The target is a CBS domain-containing protein from Microcoleaceae, possibly just one domain of it.

Target sequence: MSTTIYDNQHLLEQAIDLKPPVLPPDTPLKVAIAAMTEASASCVLIAFERQPIGILTERDVVEITASEIPLAGLTISEVMTQQDI

Starting antibody Fv, with heavy (HC) and light (LC) chains each numbered sequentially: VH: EVQLLESGGGLVQPGGSLRLSCAASGFTFSSYAMSWVRQAPGKGLEWVSAISGSGGSTYYADSVKGRFTISRDNSKNTLYLQMNSLRAEDTAVYYCVKDLQKDTPHKVGVLLSWGRGTTVTVSS VL: QSVLTQPPSVSEAPGQRVTIACSGSSSNLGNRVVSWYQQLPGKAPTLLIYYNIERPSGVSDRFSGSKSGTSASLAISGLQSEDEADYYCAAGKIRSLPLVFGGGTKVTVL

The two are predicted to dock like this:
């Protein structure tokens, strides 16, 4: 771990997850994982017609991968934790 | 090679009971969820019941809930379906089915290996 | 328990391509993962497609699955006489074992 003042401040700013991506339900799972990584987010929110309908977390992705579930044919609506609406 | 052998079918009157068994071999039985699927004569497939590898979670179709009980004995590699209060519409071939993947919290039911089925006829 | 909608039958000449639709609602198909089963006459069903698009080992690449919205489809290319069978879609929710089957589609090779 770098101990320079600039490196430490940069790392702290990257650790803040203030705005997770909001994605439509038909988003491919691989695209959502890439969006999570690019935003440095711990989750994505799934919304339909501007209403939140679910969440997909980093932990969900780890557990899907550990279960050896194939990703290629899945959308986030099929793997998300759903809200009752 | 996976083998599933159902038994216990037969002719029974309405209101009667039967217990179906499925002897499993060729895989680590306790690692896989199991299902019962039925098919009435000339009709389509109907999922009936499922049980997790450990036996800790059980699931039933609304049409059989309260009348049928799924269970397993992992020491005997055997799946069971206790069928009580049988009705004419329960007449079907009953298939024992092994899931494709090892039982994990994040999978969906996928019906890979099917037995040859056992016939249950409910008739007065 | 809800049944997914499939056409009762489809027919095509040998070598042609058929598609079998499987339709549902958001709750019984749209947010669910699809598998497909073939049942030859007098036989137990066999798995063709799982997780919407995956083929198990030993299943010909003439069979392919797709899913979009509240509809899923099985395609059989290069239709052969041994493909004459009933085909069922099934849908299940991740983290859960229950399945809902479609009504089945009889494929006839002309």
């Amino acid at each position: 771990m770098s101990t320079t003042i600039y490196d430490n401040q940069h790392l702290l700013e990257q650790a803040i997850d203030l705005k997770p991506p909001v994605l439509p339900p038909d988003t491919p799972l691989k695209v959502a994982i890439a969006a999570m990584t690019e935003a440095s987010a711990s989750c994505v929110l799934i919304a339909f017609e501007r209403q939140p309908i679910g969440i997909l977390t980093e932990r969900d992705v780890v557990e899907i991968t550990a279960s050896e579930i194939p990703l290629a044919g899945l959308t986030i609506s099929e793997v998300m934790t759903q809200q009752d609406i | 090679e996976v083998q599933l052998l159902e038994s216990g079918g037969g002719l029974v009157q309405p209101g009667g009971s039967l217990r179906l068994s499925c002897a499993a071999s060729g895989f680590t039985f306790s690692s896989y969820a199991m299902s019962w699927v039925r098919q009435a004569p000339g009709k389509g497939l109907e999922w009936v019941s499922a049980i997790s590898g450990s036996g800790g979670s059980t699931y039933y179709a609304d049409s059989v809930k309260g009348r049928f009980t799924i269970s397993r004995d992992n020491s005997k590699n055997t799946l069971y379906l206790q069928m009580n209060s049988l009705r004419a519409e329960d007449t079907a071939v009953y298939y024992c089915v092994k899931d494709l993947q090892k039982d994990t919290p994040h999978k969906v039911g996928v019906l890979l290996s099917w037995g040859r089925g056992t016939t249950v006829t409910v008739s007065s | 328990q809800s049944v997914l909608t499939q056409p009762p039958s489809v027919s095509e000449a040998p070598g042609q391509r058929v598609t079998i639709a499987c339709s549902g609602s958001s709750s019984n198909l749209g947010n669910r993962v699809v598998s497909w089963y073939q049942q030859l006459p007098g036989k137990a069903p066999t798995l063709l497609i799982y997780y919407n698009i995956e083929r198990p080992s030993g299943v010909s690449d003439r069979f392919s699955g797709s899913k979009s919205g509240t509809s899923a489809s099985l395609a059989i290319s290069g239709l052969q006489s041994e493909d004459e069978a009933d085909y069922y879609c099934a849908a299940g929710k991740i983290r859960s074992l229950p399945l809902v089957f479609g009504g089945g589609t009889k494929v006839t090779v002309l």

All structures and binding outcomes here are predictions, with no experimental measurements behind them.

The first candidate carries HC Q101T, in CDR-H3, and predicted binding is reduced. The glutamine hydrogen bonds to the backbone of target E68, whereas threonine makes no lasting contact, probably because it is too short. New contacts from HC P105 to target E63 and from LC N31 to target Q82 do not compensate, so the starting design remains the parent.

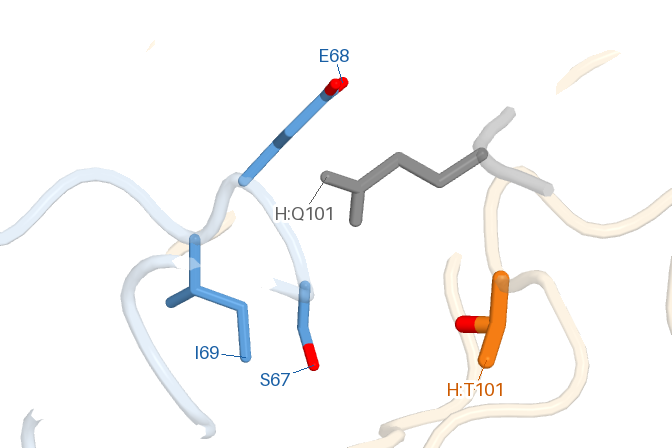
HC Q101T near target S67, E68 and I69, with the old side chain in gray, the new one in orange and target residues in blue. Throughout, dashed lines are the polar contacts of just the one model drawn; the text follows the consensus of the predictions, so the two can differ.

Pairing HC H106Y in CDR-H3 with LC N31V in CDR-L1 improves predicted binding. The histidine engages only target E63, while tyrosine lies against the helical residues D60, E63 and I64 and hydrogen bonds to D60. LC V31 rests on target Q82, which asparagine only grazed, and the LC G30 backbone gains a hydrogen bond to target S77. Either substitution could be responsible, and both go into the new parent.

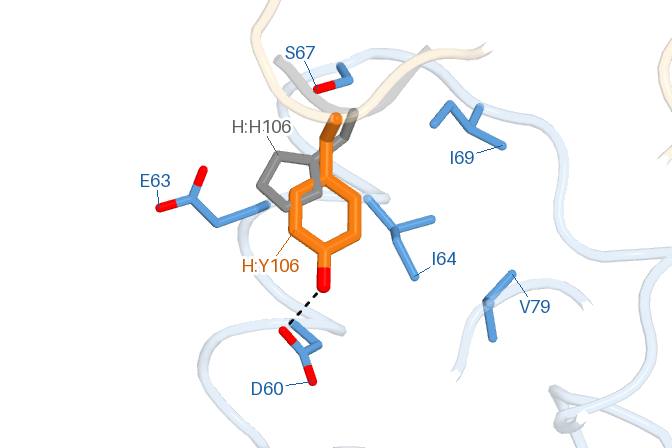
HC H106Y with target D60, E63, I64, S67, I69 and V79.

With LC G30K, Y51A and N52S together, predicted binding is sharply reduced. No reliable pose emerges, so only the parent's contacts offer clues. In CDR-L2, LC Y51 covers target I69, P70 and L74, and LC N52 hydrogen bonds to target E78 and the G73 backbone. Shrinking both plausibly removes an anchor, though the lysine may also contribute. The parent stays.

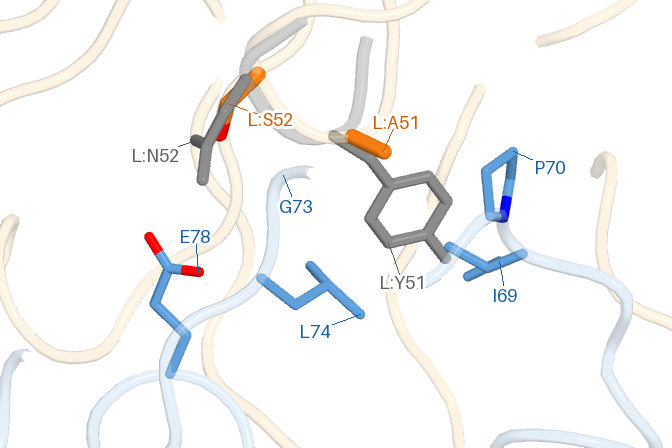
LC Y51A and N52S beside target I69, P70, G73, L74 and E78.

LC Y51W on its own also leaves predicted binding greatly reduced. Tryptophan keeps target I69 and P70 but loses L74, and LC R95 drops its hydrogen bond to the target V79 backbone. The bulkier double ring may sit poorly on this nonpolar patch, so tyrosine is retained.

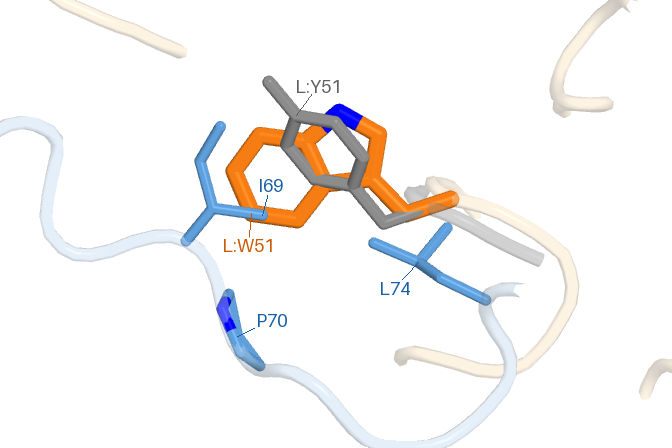
LC Y51W against target I69, P70 and L74.

The next candidate combines LC V31I and N52T, and predicted binding is strongly reduced. The complex cannot be modelled with confidence. Isoleucine adds just one carbon beside target Q82, while threonine is shorter than asparagine and may be unable to bridge target G73 and E78. That makes LC 52 the likelier culprit, although the two are not separated. Neither is kept.

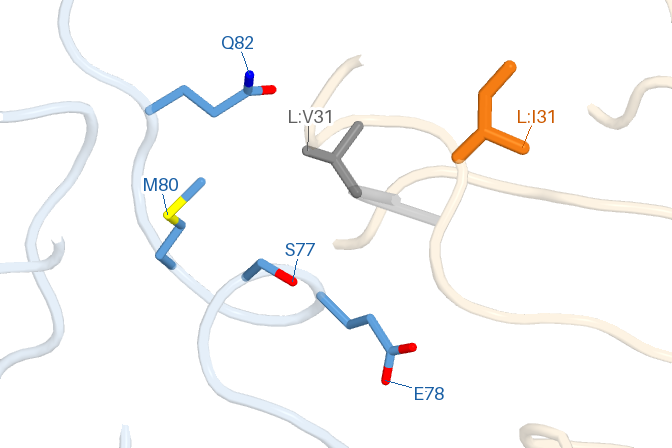
LC V31I, overlaid on the parent's pose, near target S77, E78, M80 and Q82.

In CDR-L3, LC R95L gives much reduced predicted binding. Arginine forms a salt bridge with target D60 and a hydrogen bond to the V79 backbone. A leucine side chain can do neither and finds no stable partner, and neighboring LC I94 also loses target V79. The charge pair probably helps hold this loop in place, and arginine stays.

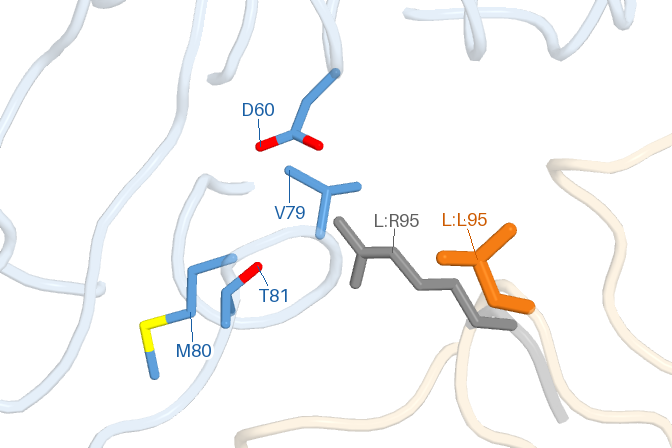
LC R95L with target D60, V79, M80 and T81.

Two CDR-L1 substitutions, LC V31N and R32N, reduce predicted binding. The restored asparagine at LC 31 still lies against target Q82, and LC 32 only brushes target E78 before and after. The HC Y106 backbone gains a hydrogen bond to target S67, while LC R95 loses its bond to target V79. These shifts offer no clear explanation, though removing a positive charge near an acidic residue could matter. The parent is retained.

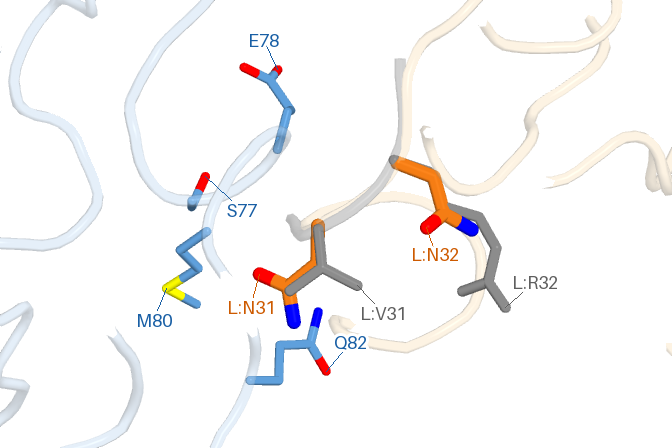
LC V31N and R32N near target S77, E78, M80 and Q82.

For HC Y106Q with LC V31H, predicted binding is reduced. Glutamine hydrogen bonds to target E63 and touches I64, but gives up the tyrosine's contacts with D60. Histidine adds a hydrogen bond to the target S77 backbone and lies against M80 as well as Q82. Losing the broad aromatic ring may outweigh those gains, but neither substitution is tested alone. Both are dropped.

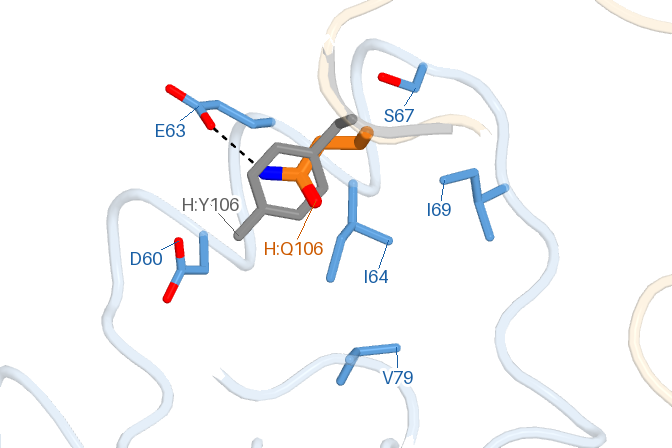
HC Y106Q among target D60, E63, I64, S67, I69 and V79.

LC G30M, in CDR-L1, improves predicted binding. Glycine offers only its backbone hydrogen bond to target S77. Methionine keeps that bond and extends a flexible, nonpolar side chain onto target P25 and F48, so the gain likely comes from covering additional hydrophobic surface. LC S26 also reaches target F48, and HC Y106 adds contacts with target S67 and V79, while LC R95 loses its bond to the V79 backbone. This candidate becomes the parent.

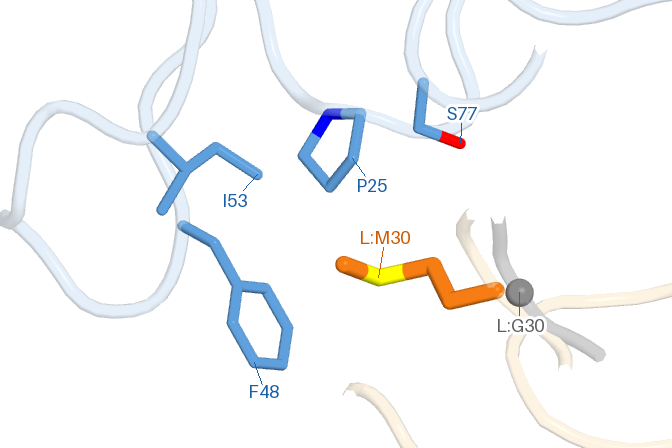
LC G30M with target P25, F48, I53 and S77.

Substituting LC E54F in CDR-L2 reduces predicted binding. Phenylalanine keeps the glutamate's contact with target P70 and adds A72, but LC I53 loses A72, and HC Y106 loses target S67 and V79. The ring seems to displace its neighbor and shift the pose instead of adding useful packing. It is not carried forward.

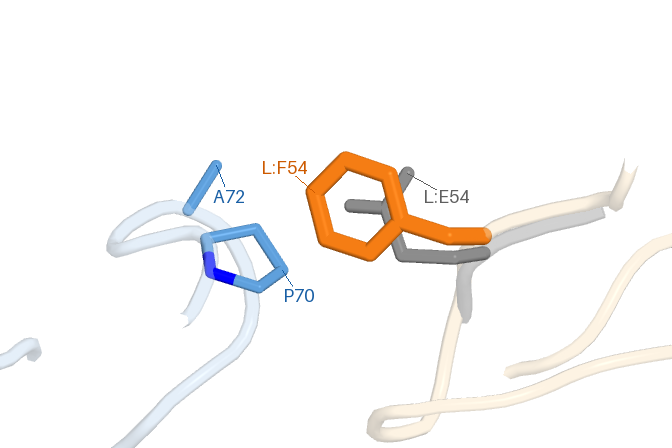
LC E54F beside target P70 and A72.

When LC V33I in CDR-L1 is combined with LC N52L, predicted binding is heavily reduced. Isoleucine touches target L74 and E78 just as valine does. Leucine still lies against E78 but cannot make the asparagine's hydrogen bonds to it or to the G73 backbone. LC Y51, LC S26 and HC Y106 each lose a contact too. The missing polar pairing is the more plausible cause, in line with the other LC 52 candidates, and the parent stands.

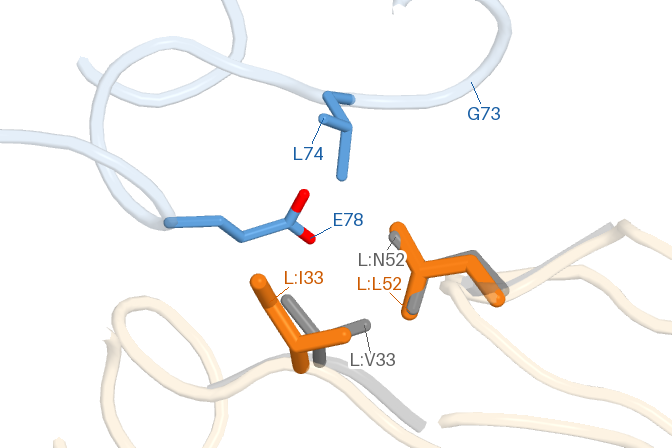
LC N52L and V33I with target G73, L74 and E78.

LC I94F, in CDR-L3, leaves predicted binding essentially unchanged. Isoleucine touches only target V79, whereas phenylalanine spans I69, L74 and V79. However, LC V33 and LC Y51 both lose target L74, so the ring may simply take over surface that was already covered. The parent keeps isoleucine.

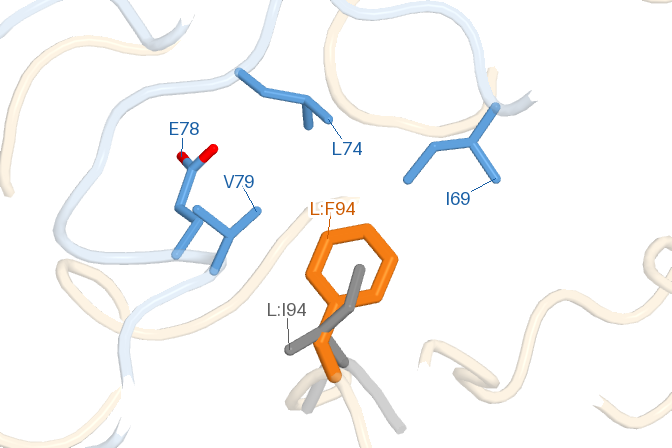
LC I94F against target I69, L74, E78 and V79.

Combining HC S52L, LC E54Q and LC I94F improves predicted binding. HC 52, in CDR-H2, has no consistent target contact as serine or leucine. LC Q54 rests on target P70 as glutamate did, and LC F94 again covers target I69, L74 and V79, taking L74 from its neighbors. Because I94F alone is neutral, the gain presumably needs at least one of the other substitutions. Removing a negative charge near an acidic target could help, but the contacts do not settle it. All three enter the parent.

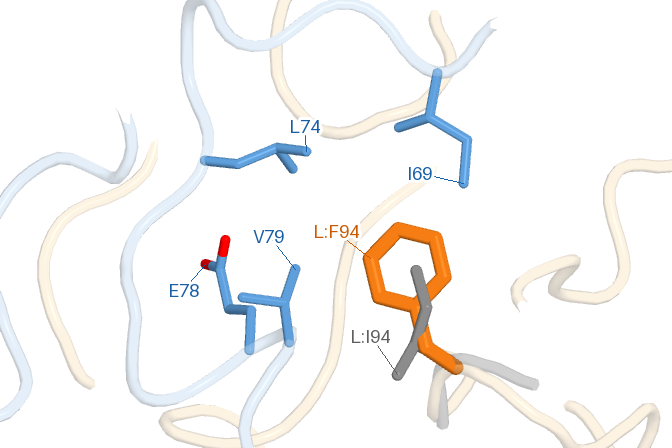
LC I94F in the triple substitution, with target I69, L74, E78 and V79.

With HC Y106F and LC R32F, predicted binding is about the same. HC F106 keeps target I64, I69 and V79, but loses D60, E63 and the hydrogen bond that tyrosine now makes to the V79 backbone. LC 32 still only skims target E78. LC M30 gains packing on target S77, while it and LC S26 lose F48. The result suggests that the ring at HC 106 matters more than its hydroxyl, unless R32F masks a cost. The parent is unchanged.

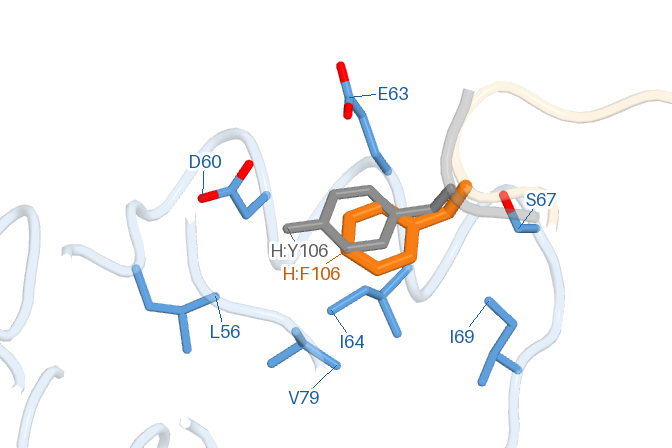
HC Y106F with target L56, D60, E63, I64, S67, I69 and V79.

A candidate with LC V33H and Q54I shows sharply reduced predicted binding. Valine sits against target E78, but histidine makes only glancing contact with it and L74. Isoleucine gives up the glutamine's contact with target P70 and scarcely reaches A72. HC Y106 also loses target V79 entirely. Either substitution could be disturbing the fit, and neither is adopted.

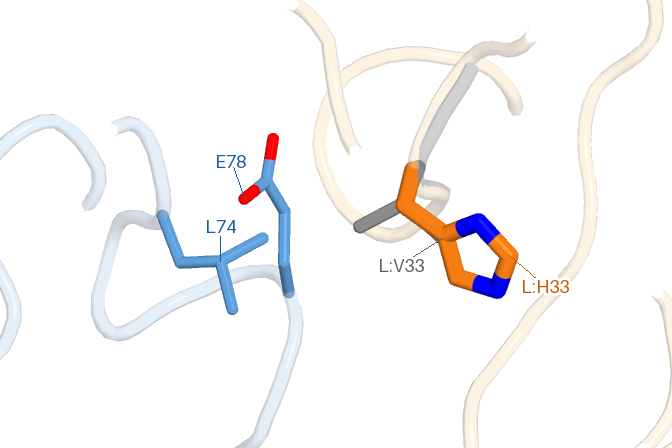
LC V33H near target L74 and E78.

The best design overall carries HC S52L and H106Y with LC G30M, N31V, E54Q and I94F. Its predicted binding is greatly improved over the start, and its interface is modelled with confidence.

Final sequences: VH: EVQLLESGGGLVQPGGSLRLSCAASGFTFSSYAMSWVRQAPGKGLEWVSAILGSGGSTYYADSVKGRFTISRDNSKNTLYLQMNSLRAEDTAVYYCVKDLQKDTPYKVGVLLSWGRGTTVTVSS VL: QSVLTQPPSVSEAPGQRVTIACSGSSSNLMVRVVSWYQQLPGKAPTLLIYYNIQRPSGVSDRFSGSKSGTSASLAISGLQSEDEADYYCAAGKFRSLPLVFGGGTKVTVL

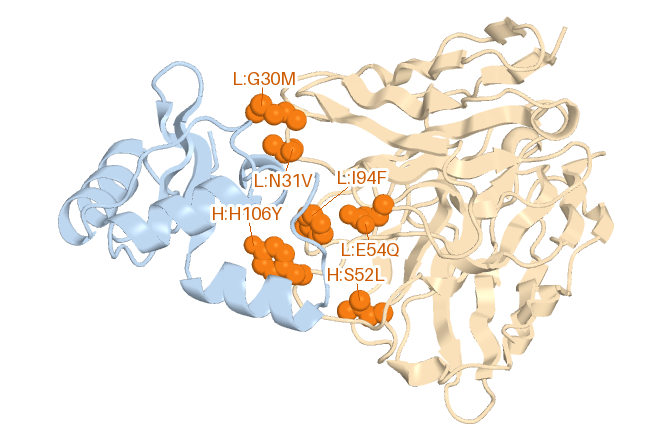
The final complex, with the target in pale blue, the binder in pale orange and side chains that differ from the start as orange spheres.

Against this target, the predictions favor aromatic cover of the nonpolar surface formed by I64, I69, P70, L74 and V79. That means tyrosine or perhaps phenylalanine at HC 106, tyrosine at LC 51, and phenylalanine or isoleucine at LC 94. Methionine at LC 30 usefully extends the interface to target P25 and F48.

Around that surface, the modelled interface relies on well-placed polar partners. LC R95 pairs with target D60, and framework residue LC K67 with target E78, while LC N52 bridges E78 and the G73 backbone. HC T104 and LC K93 hydrogen bond to target S67 and Q82, respectively, although they and LC K67 are never varied. Glutamine is preferred to threonine at HC 101.

The predictions argue against leucine at LC 95, tryptophan at LC 51 and phenylalanine at LC 54, where glutamate or glutamine suits target P70. More tentatively, since those substitutions come only in combinations, they favor keeping asparagine at LC 52, valine at LC 33 and an aromatic ring at HC 106. Added bulk appears most useful where it reaches uncovered nonpolar surface without displacing a neighbor or sacrificing a salt bridge.